User: The target is a LamG domain-containing protein from Chloroflexota, and the binder is a nanobody.

Target: MDSTPPTATPPPSDTPPPTPTIVWFPPSATPTLRTIATHTAVPEMSPGIGAILFSDDFSDDSAWDTAVSDQGSAAISRSRLTLAAQPGVYLVSMNREATFGDFYAEITARPSLCRGDDSYGVIIRSTGDTFYRFTLTCSSMISAERIKSSVRLLMQEPIPSGDAPPGAPGEVRIGIWAAGNEMRLFLNGRFQFGINDPSSPDGAFGVFARGAGDTPVSVTFSDFIVYDVAYVAPTRTPQP

Starting nanobody: EVQLVESGGGLVQAGGSLRLSCVASGISLAFSFIAWYRQPPGNERDWVATISIGTTEYADSVKGRFTVSRDNAKNTLYLQMNSLEPEDTATYYCWDVFNEIWGQGTLVTVSS

Predicted complex (target, then binder):
């Protein structure tokens, strides 16, 4: 617990108020009924979806970070990227070949070991200092955060989603629509929520998995596709 | 328990070089998403660089002068700082991005 930031620093005066401590710790209760009931979001049917910018069927391993150790692995085999980690490990694989600004991206995630608050998801528009993280837990919660200059800001508090698998085995097609300052999460083509932030309009894409409990986590990712987009205001009405 | 410990700071003349170390315990740096930050005296922390497994990004102010490298056998991250300027004077920290663990920092002073 004493992994505190440097002790030699003068006390920060005029610190920005509440964000570091309040937004990171879980809210006291899971919000209910504020999920936007999704309509059928059809990425290939959206007016703004254009040409393929990047695709990866994971038939070779040149585009993504990989590593193997006693604590886990990020490995590509059989046309899948598998992130497997011992308890307490946060494992990230970034795509090394491309960055994206305005886009619609999809990737399939299949948790095979995932319990409770274990989590997985995607990182977008990462510049190293700033990125956005979209998270699914194995208790069917979804959320989004911005990390900027070491400060985490909760952009979407955790909310339940019937489209997020409640554990393993499971399968979900994760979609991220990003145009200008707006970023929207889709699960299995259904809209979940949107966030708005101007901090990082372009950057790298990655995937992650985290073991939160005392058992290992394992999630495979496959079929990564990124499309060009134009700005498209939400014109499809979410279905109740 | 996850810990990061920086070392290698000190006093150096402008134009000089210095190598900082960040030793990790409780995590494997082979997987970690680690950033270097620095805090100049009386100022907020500034981002310096971030390294993932194979990808490194640098702040514009240090590109070409600073290089991050990793020795997985020693579970250690290095920051090689060349062509140092007085504006590089700061306490340097390594930070595990996803576990949100800071090191204690190491002071670098660049004299003119």
């Amino acid at each position: 617990m004493d992994s505190t930031p440097p002790t030699a620093t003068p006390p920060p005066s005029d610190t920005p108020p509440p964000t570091p401590t309040i937004v990171w710790f879980p809210p006291s209760a899971t919000p209910t009924l504020r999920t936007i009931a999704t309509h059928t979001a059809v990425p290939e049917m959206s007016p703004g979806i254009g040409a393929i910018l990047f695709s990866d069927d994971f038939s070779d391993d040149s585009a993504w970070d990989t590593a193997v150790s006693d604590q886990g692995s990020a490995a590509i085999s059989r046309s899948r990227l598998t992130l497997a980690a011992q308890p307490g490990v946060y494992l990230v694989s970034m795509n090394r070949e491309a960055t994206f600004g305005d886009f619609y991206a999809e990737i399939t995630a299949r948790p095979s070991l995932c319990r409770g608050d274990d989590s997985y998801g995607v990182i977008i528009r990462s510049t190293g200092d700033t990125f956005y993280r979209f998270t699914l837990t194995c208790s069917s919660m979804i959320s989004a955060e911005r990390i900027k200059s070491s400060v985490r800001l909760l952009m979407q508090e955790p909310i339940p989603s019937g489209d997020a698998p409640p554990g393993a085995p499971g399968e979900v097609r994760i979609g991220i629509w990003a145009a200008g300052n707006e970023m929207r999460l889709f699960l299995n083509g259904r809209f979940q929520f949107g966030i708005n932030d101007p901090s990082s309009p372009d950057g790298a894409f990655g995937v992650f998995a985290r073991g939160a409990g005392d058992t290992p986590v394992s999630v495979t990712f496959s079929d990564f596709i990124v499309y060009d987009v134009a700005y498209v205001a939400p014109t499809r009405t979410p279905q109740p | 328990e996850v810990q990061l410990v920086e070392s290698g700071g000190g006093l150096v003349q402008a134009g000089g070089s210095l190598r900082l170390s960040c030793v990790a315990s409780g995590i494997s740096l082979a997987f970690s998403f680690i950033a270097w930050y620095r805090q100049p005296p009386g100022n907020e922390r500034d981002w310096v660089a971030t390294i993932s497994i194979g990808t490194t990004e640098y702040a514009d102010s240090v590109k070409g002068r600073f290089t991050v490298s990793r020795d997985n056998a020693k579970n250690t991250l290095y920051l090689q700082m060349n062509s140092l300027e007085p504006e590089d004077t700061a306490t340097y920290y390594c930070w595990d991005v996803f576990n949100e663990i800071w090191g204690q920092g190491t002071l670098v002073t660049v004299s003119s």

How does this design sit?

Reply: All structures and effects on binding here come from computation, not experiment. Numbering runs sequentially along each chain, without an antibody scheme.

The binder's CDR1 reaches target Q71, L91 and F131, while CDR2 lies against D65, A67 and G128. CDR3 covers a largely hydrophobic strand surface including Y90, V92 and F131, and its E100 forms a salt bridge with target R152. Framework residues meet the target loops around D129 and S150. This design is our first reference.

User: Binder F33, in CDR1, rests on target F131. In which direction does F33->W push predicted binding?

Reply: Upward. W33 keeps F131 and also reaches V92, M94 and I123, so the larger ring probably buries more hydrophobic surface. This becomes the reference.

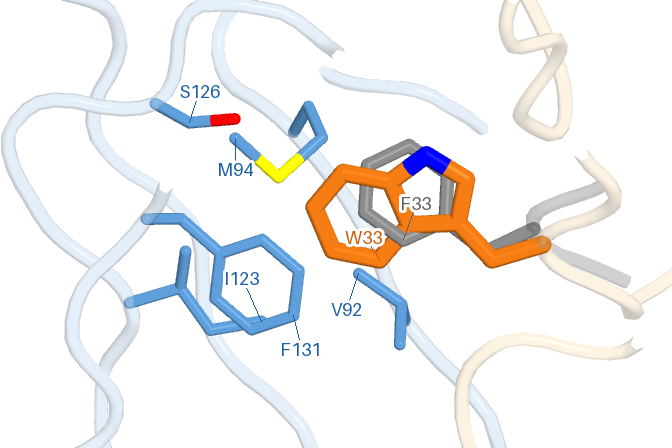
F33->W near target V92, M94, I123 and F131, with the old side chain gray, the new one orange and target residues blue. These views use one predicted model apiece and draw its polar contacts as dashes; some don't hold up in repeat predictions, and the text doesn't count them.

User: In CDR3, F98 touches target Y90, V92, I123, F131 and R133. Does F98->T strengthen modelled binding?

Reply: No, it gets weaker. T98 retains only Y90. A small, polar side chain likely covers this greasy patch poorly, and F98 stays.

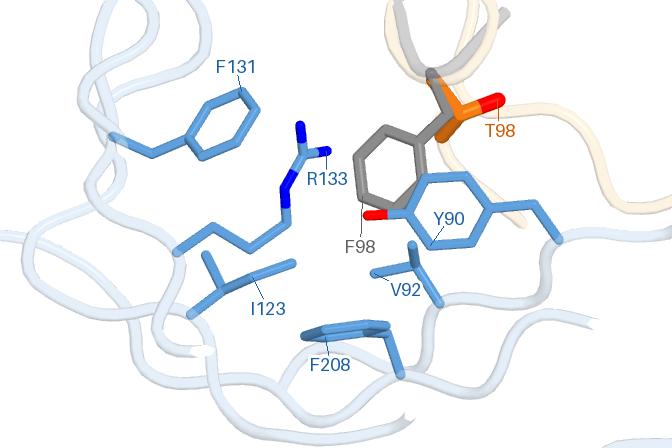
F98->T with target Y90, V92, I123, F131 and R133.

User: Its neighbor V97 contacts target F131. Up, down or flat: how does V97->I affect predicted binding?

Reply: Down. I97 still touches F131 and gains no partner. The contacts don't explain the drop, and V97 remains.

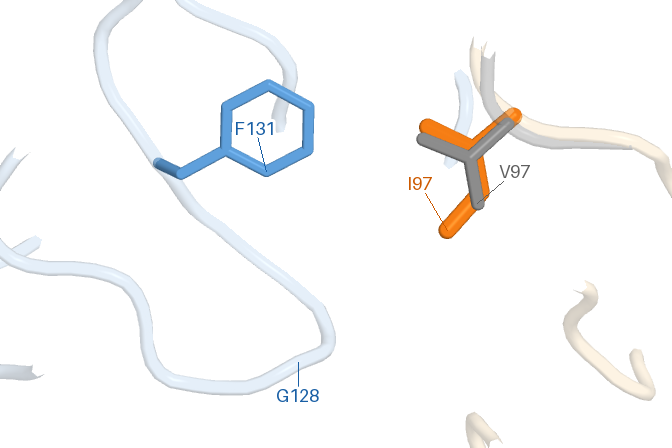
V97->I overlaid beside target G128 and F131.

User: S28, in CDR1, lies against target Q71 and hydrogen-bonds to it through its own backbone. Which way does S28->L move computed binding?

Reply: Sharply downward. No reliable pose emerges, so there are no new contacts to read. A hydrophobic side chain may suit this polar target loop poorly. The reference is unchanged.

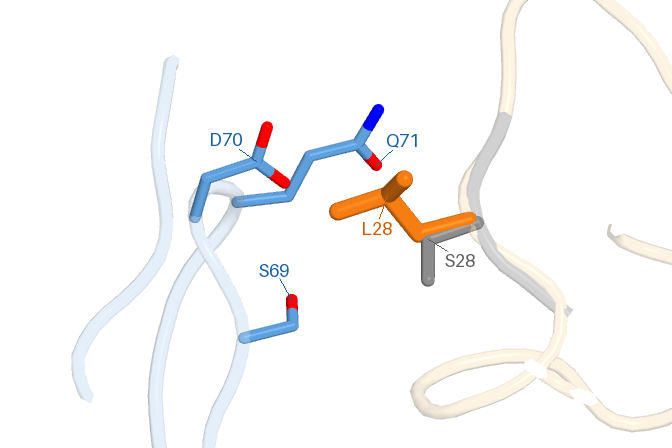
S28->L overlaid beside target S69, D70 and Q71.

User: Does S28->R, at that same Q71 contact, strengthen predicted binding?

Reply: Yes, it does. R28 keeps the packing and backbone bond with Q71, while binder Y37 loses its hydrogen bond to target D129. Those contacts don't explain the gain, though a positive charge near target D70 may help. The reference now carries W33 and R28.

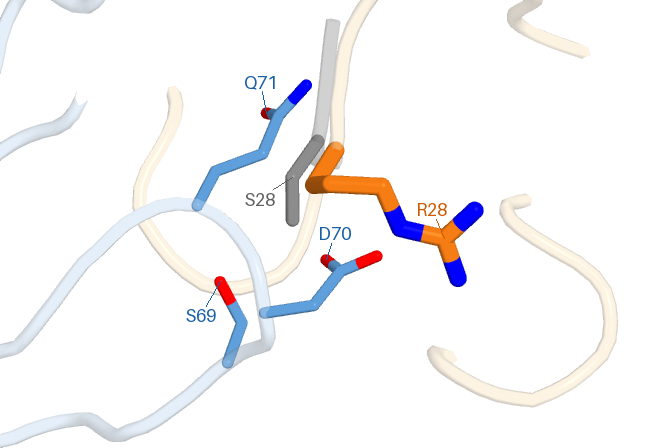
S28->R with target S69, D70 and Q71.

User: The backbone of G54, in CDR2, hydrogen-bonds to target D65. Is modelled binding up, down or flat with G54->F?

Reply: Far down, and the binder cannot be placed with confidence. Glycine may allow a close approach or backbone shape that a bulky ring prevents. G54 stays.

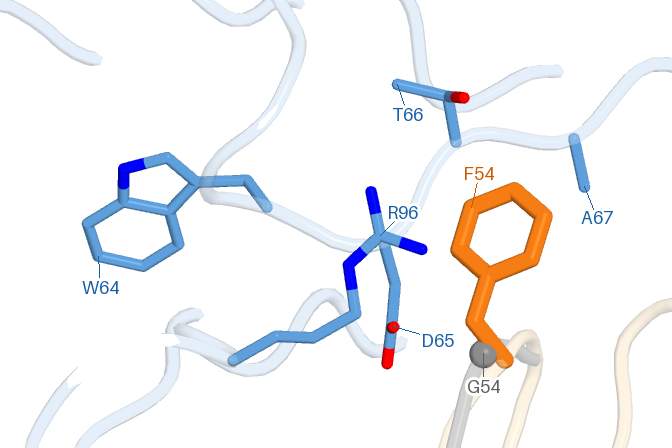
G54->F overlaid near target W64, D65, T66, A67 and R96.

User: Next door, I53 sits against target D65 and A67. Where does I53->H push predicted binding?

Reply: Steeply downward. H53 keeps both contacts and adds a hydrogen bond to the backbone of target V92, while binder F31 picks up target V68. The new bond may not repay the cost of burying a polar ring. I53 is kept.

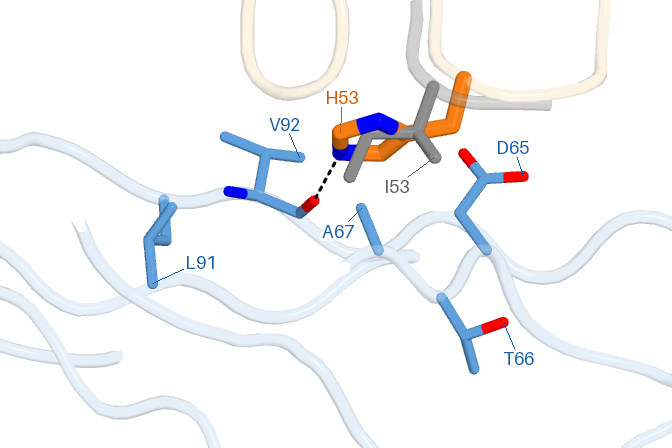
I53->H with target D65, A67, L91 and V92.

User: E57, also in CDR2, touches target G128. Does E57->P strengthen computed binding?

Reply: No, it weakens. P57 touches T127 instead. Binder I53 loses target A67, G54 loses its bond to D65, and T55 leaves R96, suggesting that proline's rigid backbone shifts the whole loop. E57 remains.

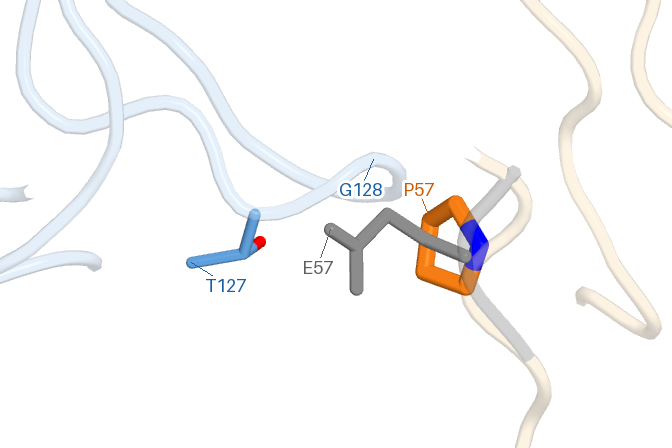
E57->P with target T127 and G128.

User: W95, in CDR3, leans on target S150. Up, down or flat for predicted binding with W95->L?

Reply: Down. L95 still meets S150, and binder Y37 regains its bond to target D129. Leucine may fill the space less fully than the broad ring, though the contacts leave that open. W95 stays.

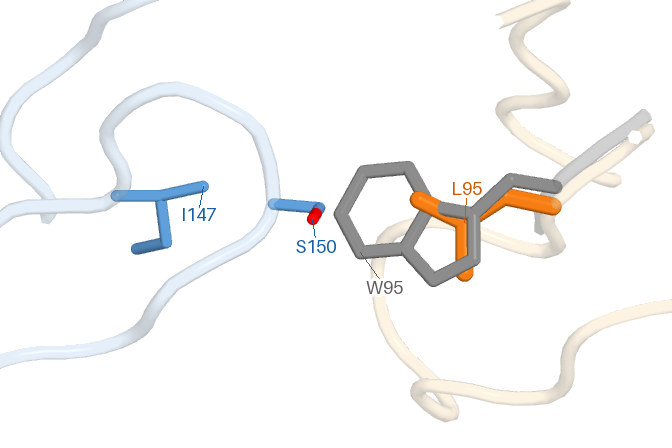
W95->L with target I147 and S150.

User: R28 has its packing and backbone bond with target Q71. In which direction does R28->A take modelled binding?

Reply: Downward. A28 touches Q71 without the bond, and binder T55 leaves target R96. Binder F31, Y37 and W95 gain contacts with V68, D129 and I147 respectively, apparently without compensating. With the leucine result, this suggests a preference for polar side chains here. R28 is retained.

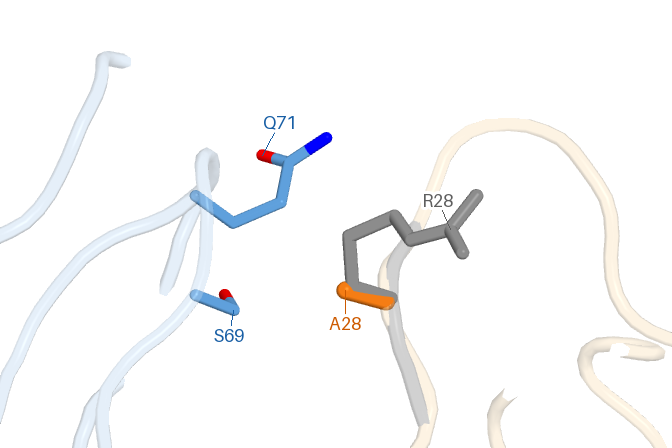
R28->A overlaid beside target S69 and Q71.

User: Back at I53, against target D65 and A67, does I53->L strengthen predicted binding?

Reply: No, it gets weaker. L53 has the same partners, and binder Y37 recovers its bond to target D129. Leucine matches isoleucine in size but branches differently, so shape probably matters. The reference stands.

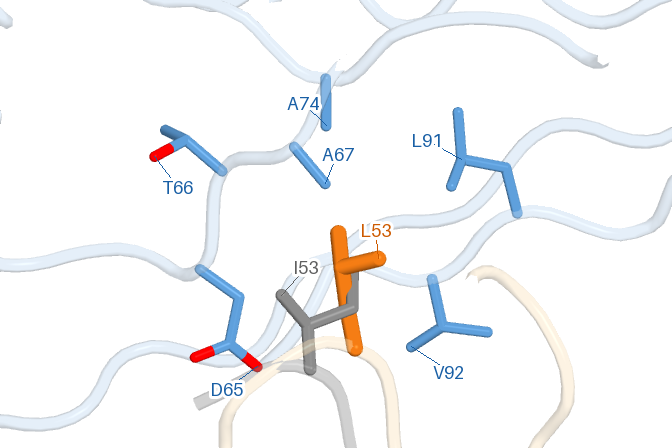
I53->L with target D65, A67, L91 and V92.

User: And with I53->T at that D65 and A67 contact, is computed binding up, down or flat?

Reply: Far down, with no dependable pose. Threonine branches like isoleucine but is smaller and polar. Taken together, the variants suggest this site needs both hydrophobicity and isoleucine's shape, so I53 stays.

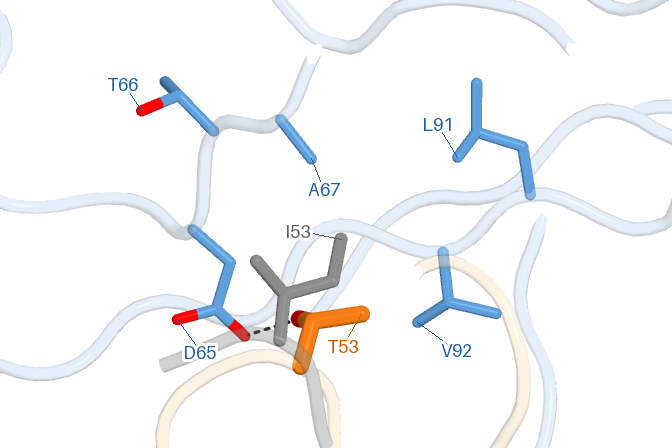
I53->T with target D65, A67, L91 and V92.

User: F31, in CDR1, touches target A67, S69, Q71, G72, V89 and L91. Which way does F31->I push predicted binding?

Reply: Strongly upward. I31 contacts only Q71, G72 and L91, and binder T55 loses target R96. The lost contacts don't explain a gain, but a compact hydrophobic group may settle more comfortably than the ring. I31 joins the reference.

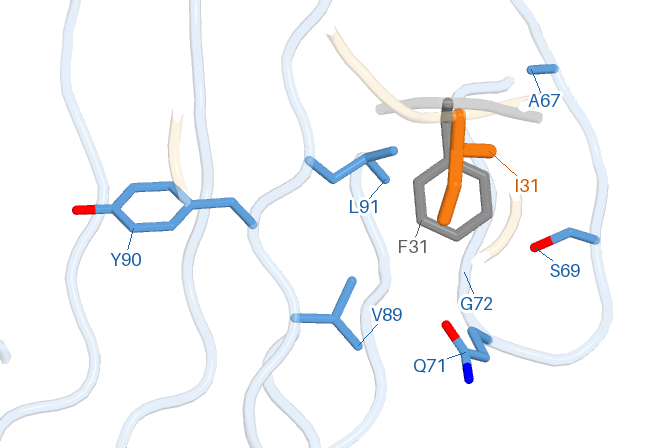
F31->I with target A67, S69, Q71, G72, V89 and L91.

User: F98 now covers target Y90, V92, I123 and F131. Does F98->L strengthen modelled binding?

Reply: No, it stays about the same. L98 holds Y90 and V92 but lets go of I123 and F131. Given the earlier drop with threonine, hydrophobic bulk over Y90 and V92 seems to matter more than aromaticity. The reference keeps F98.

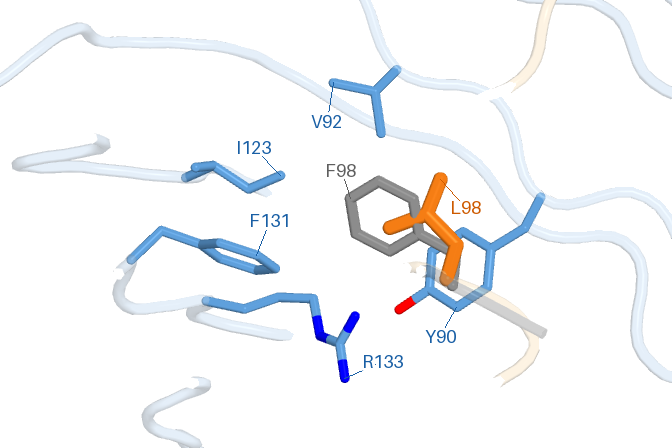
F98->L with target Y90, V92, I123 and F131.

User: Which design is best overall?

Reply: The one combining F33->W, S28->R and F31->I, predicted to bind far better than the start.

Its sequence: EVQLVESGGGLVQAGGSLRLSCVASGIRLAISWIAWYRQPPGNERDWVATISIGTTEYADSVKGRFTVSRDNAKNTLYLQMNSLEPEDTATYYCWDVFNEIWGQGTLVTVSS

In its confidently modelled interface, R28 touches target S69 and Q71 and forms a salt bridge with D70, while W33 rests on V92 and M94.

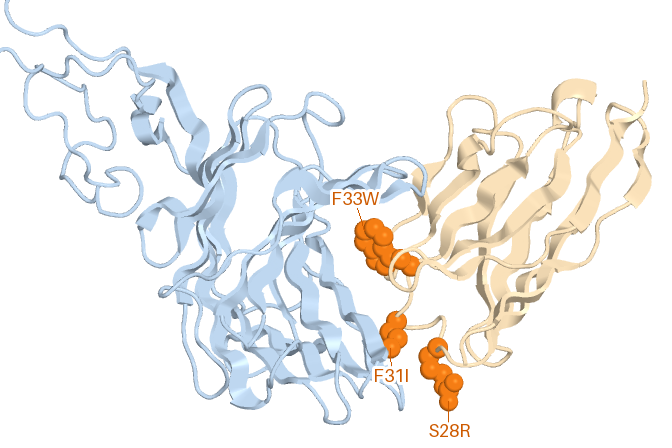
The whole final complex, with the target pale blue, the binder pale orange and side chains differing from the start as orange spheres.

User: What does this target want from a binder?

Reply: The predictions favor hydrophobic cover for the target's strands: compact isoleucine at binder position 31 against L91, tryptophan at 33 over V92 and M94, valine at 97 on F131, and phenylalanine or leucine at 98 over Y90 and V92.

Around that patch, they favor arginine at 28 beside target D70 and Q71, isoleucine at 53 and glycine at 54 by D65, and tryptophan at 95 on S150. The binder's E100 salt bridge and framework contacts appear in both the starting and final models, but no edit tests them.

The predictions disfavor leucine or alanine at 28, polar or differently branched residues at 53, a bulky ring at 54, proline at 57, leucine at 95, isoleucine at 97 and threonine at 98. Fit appears to matter more than simply adding contacts.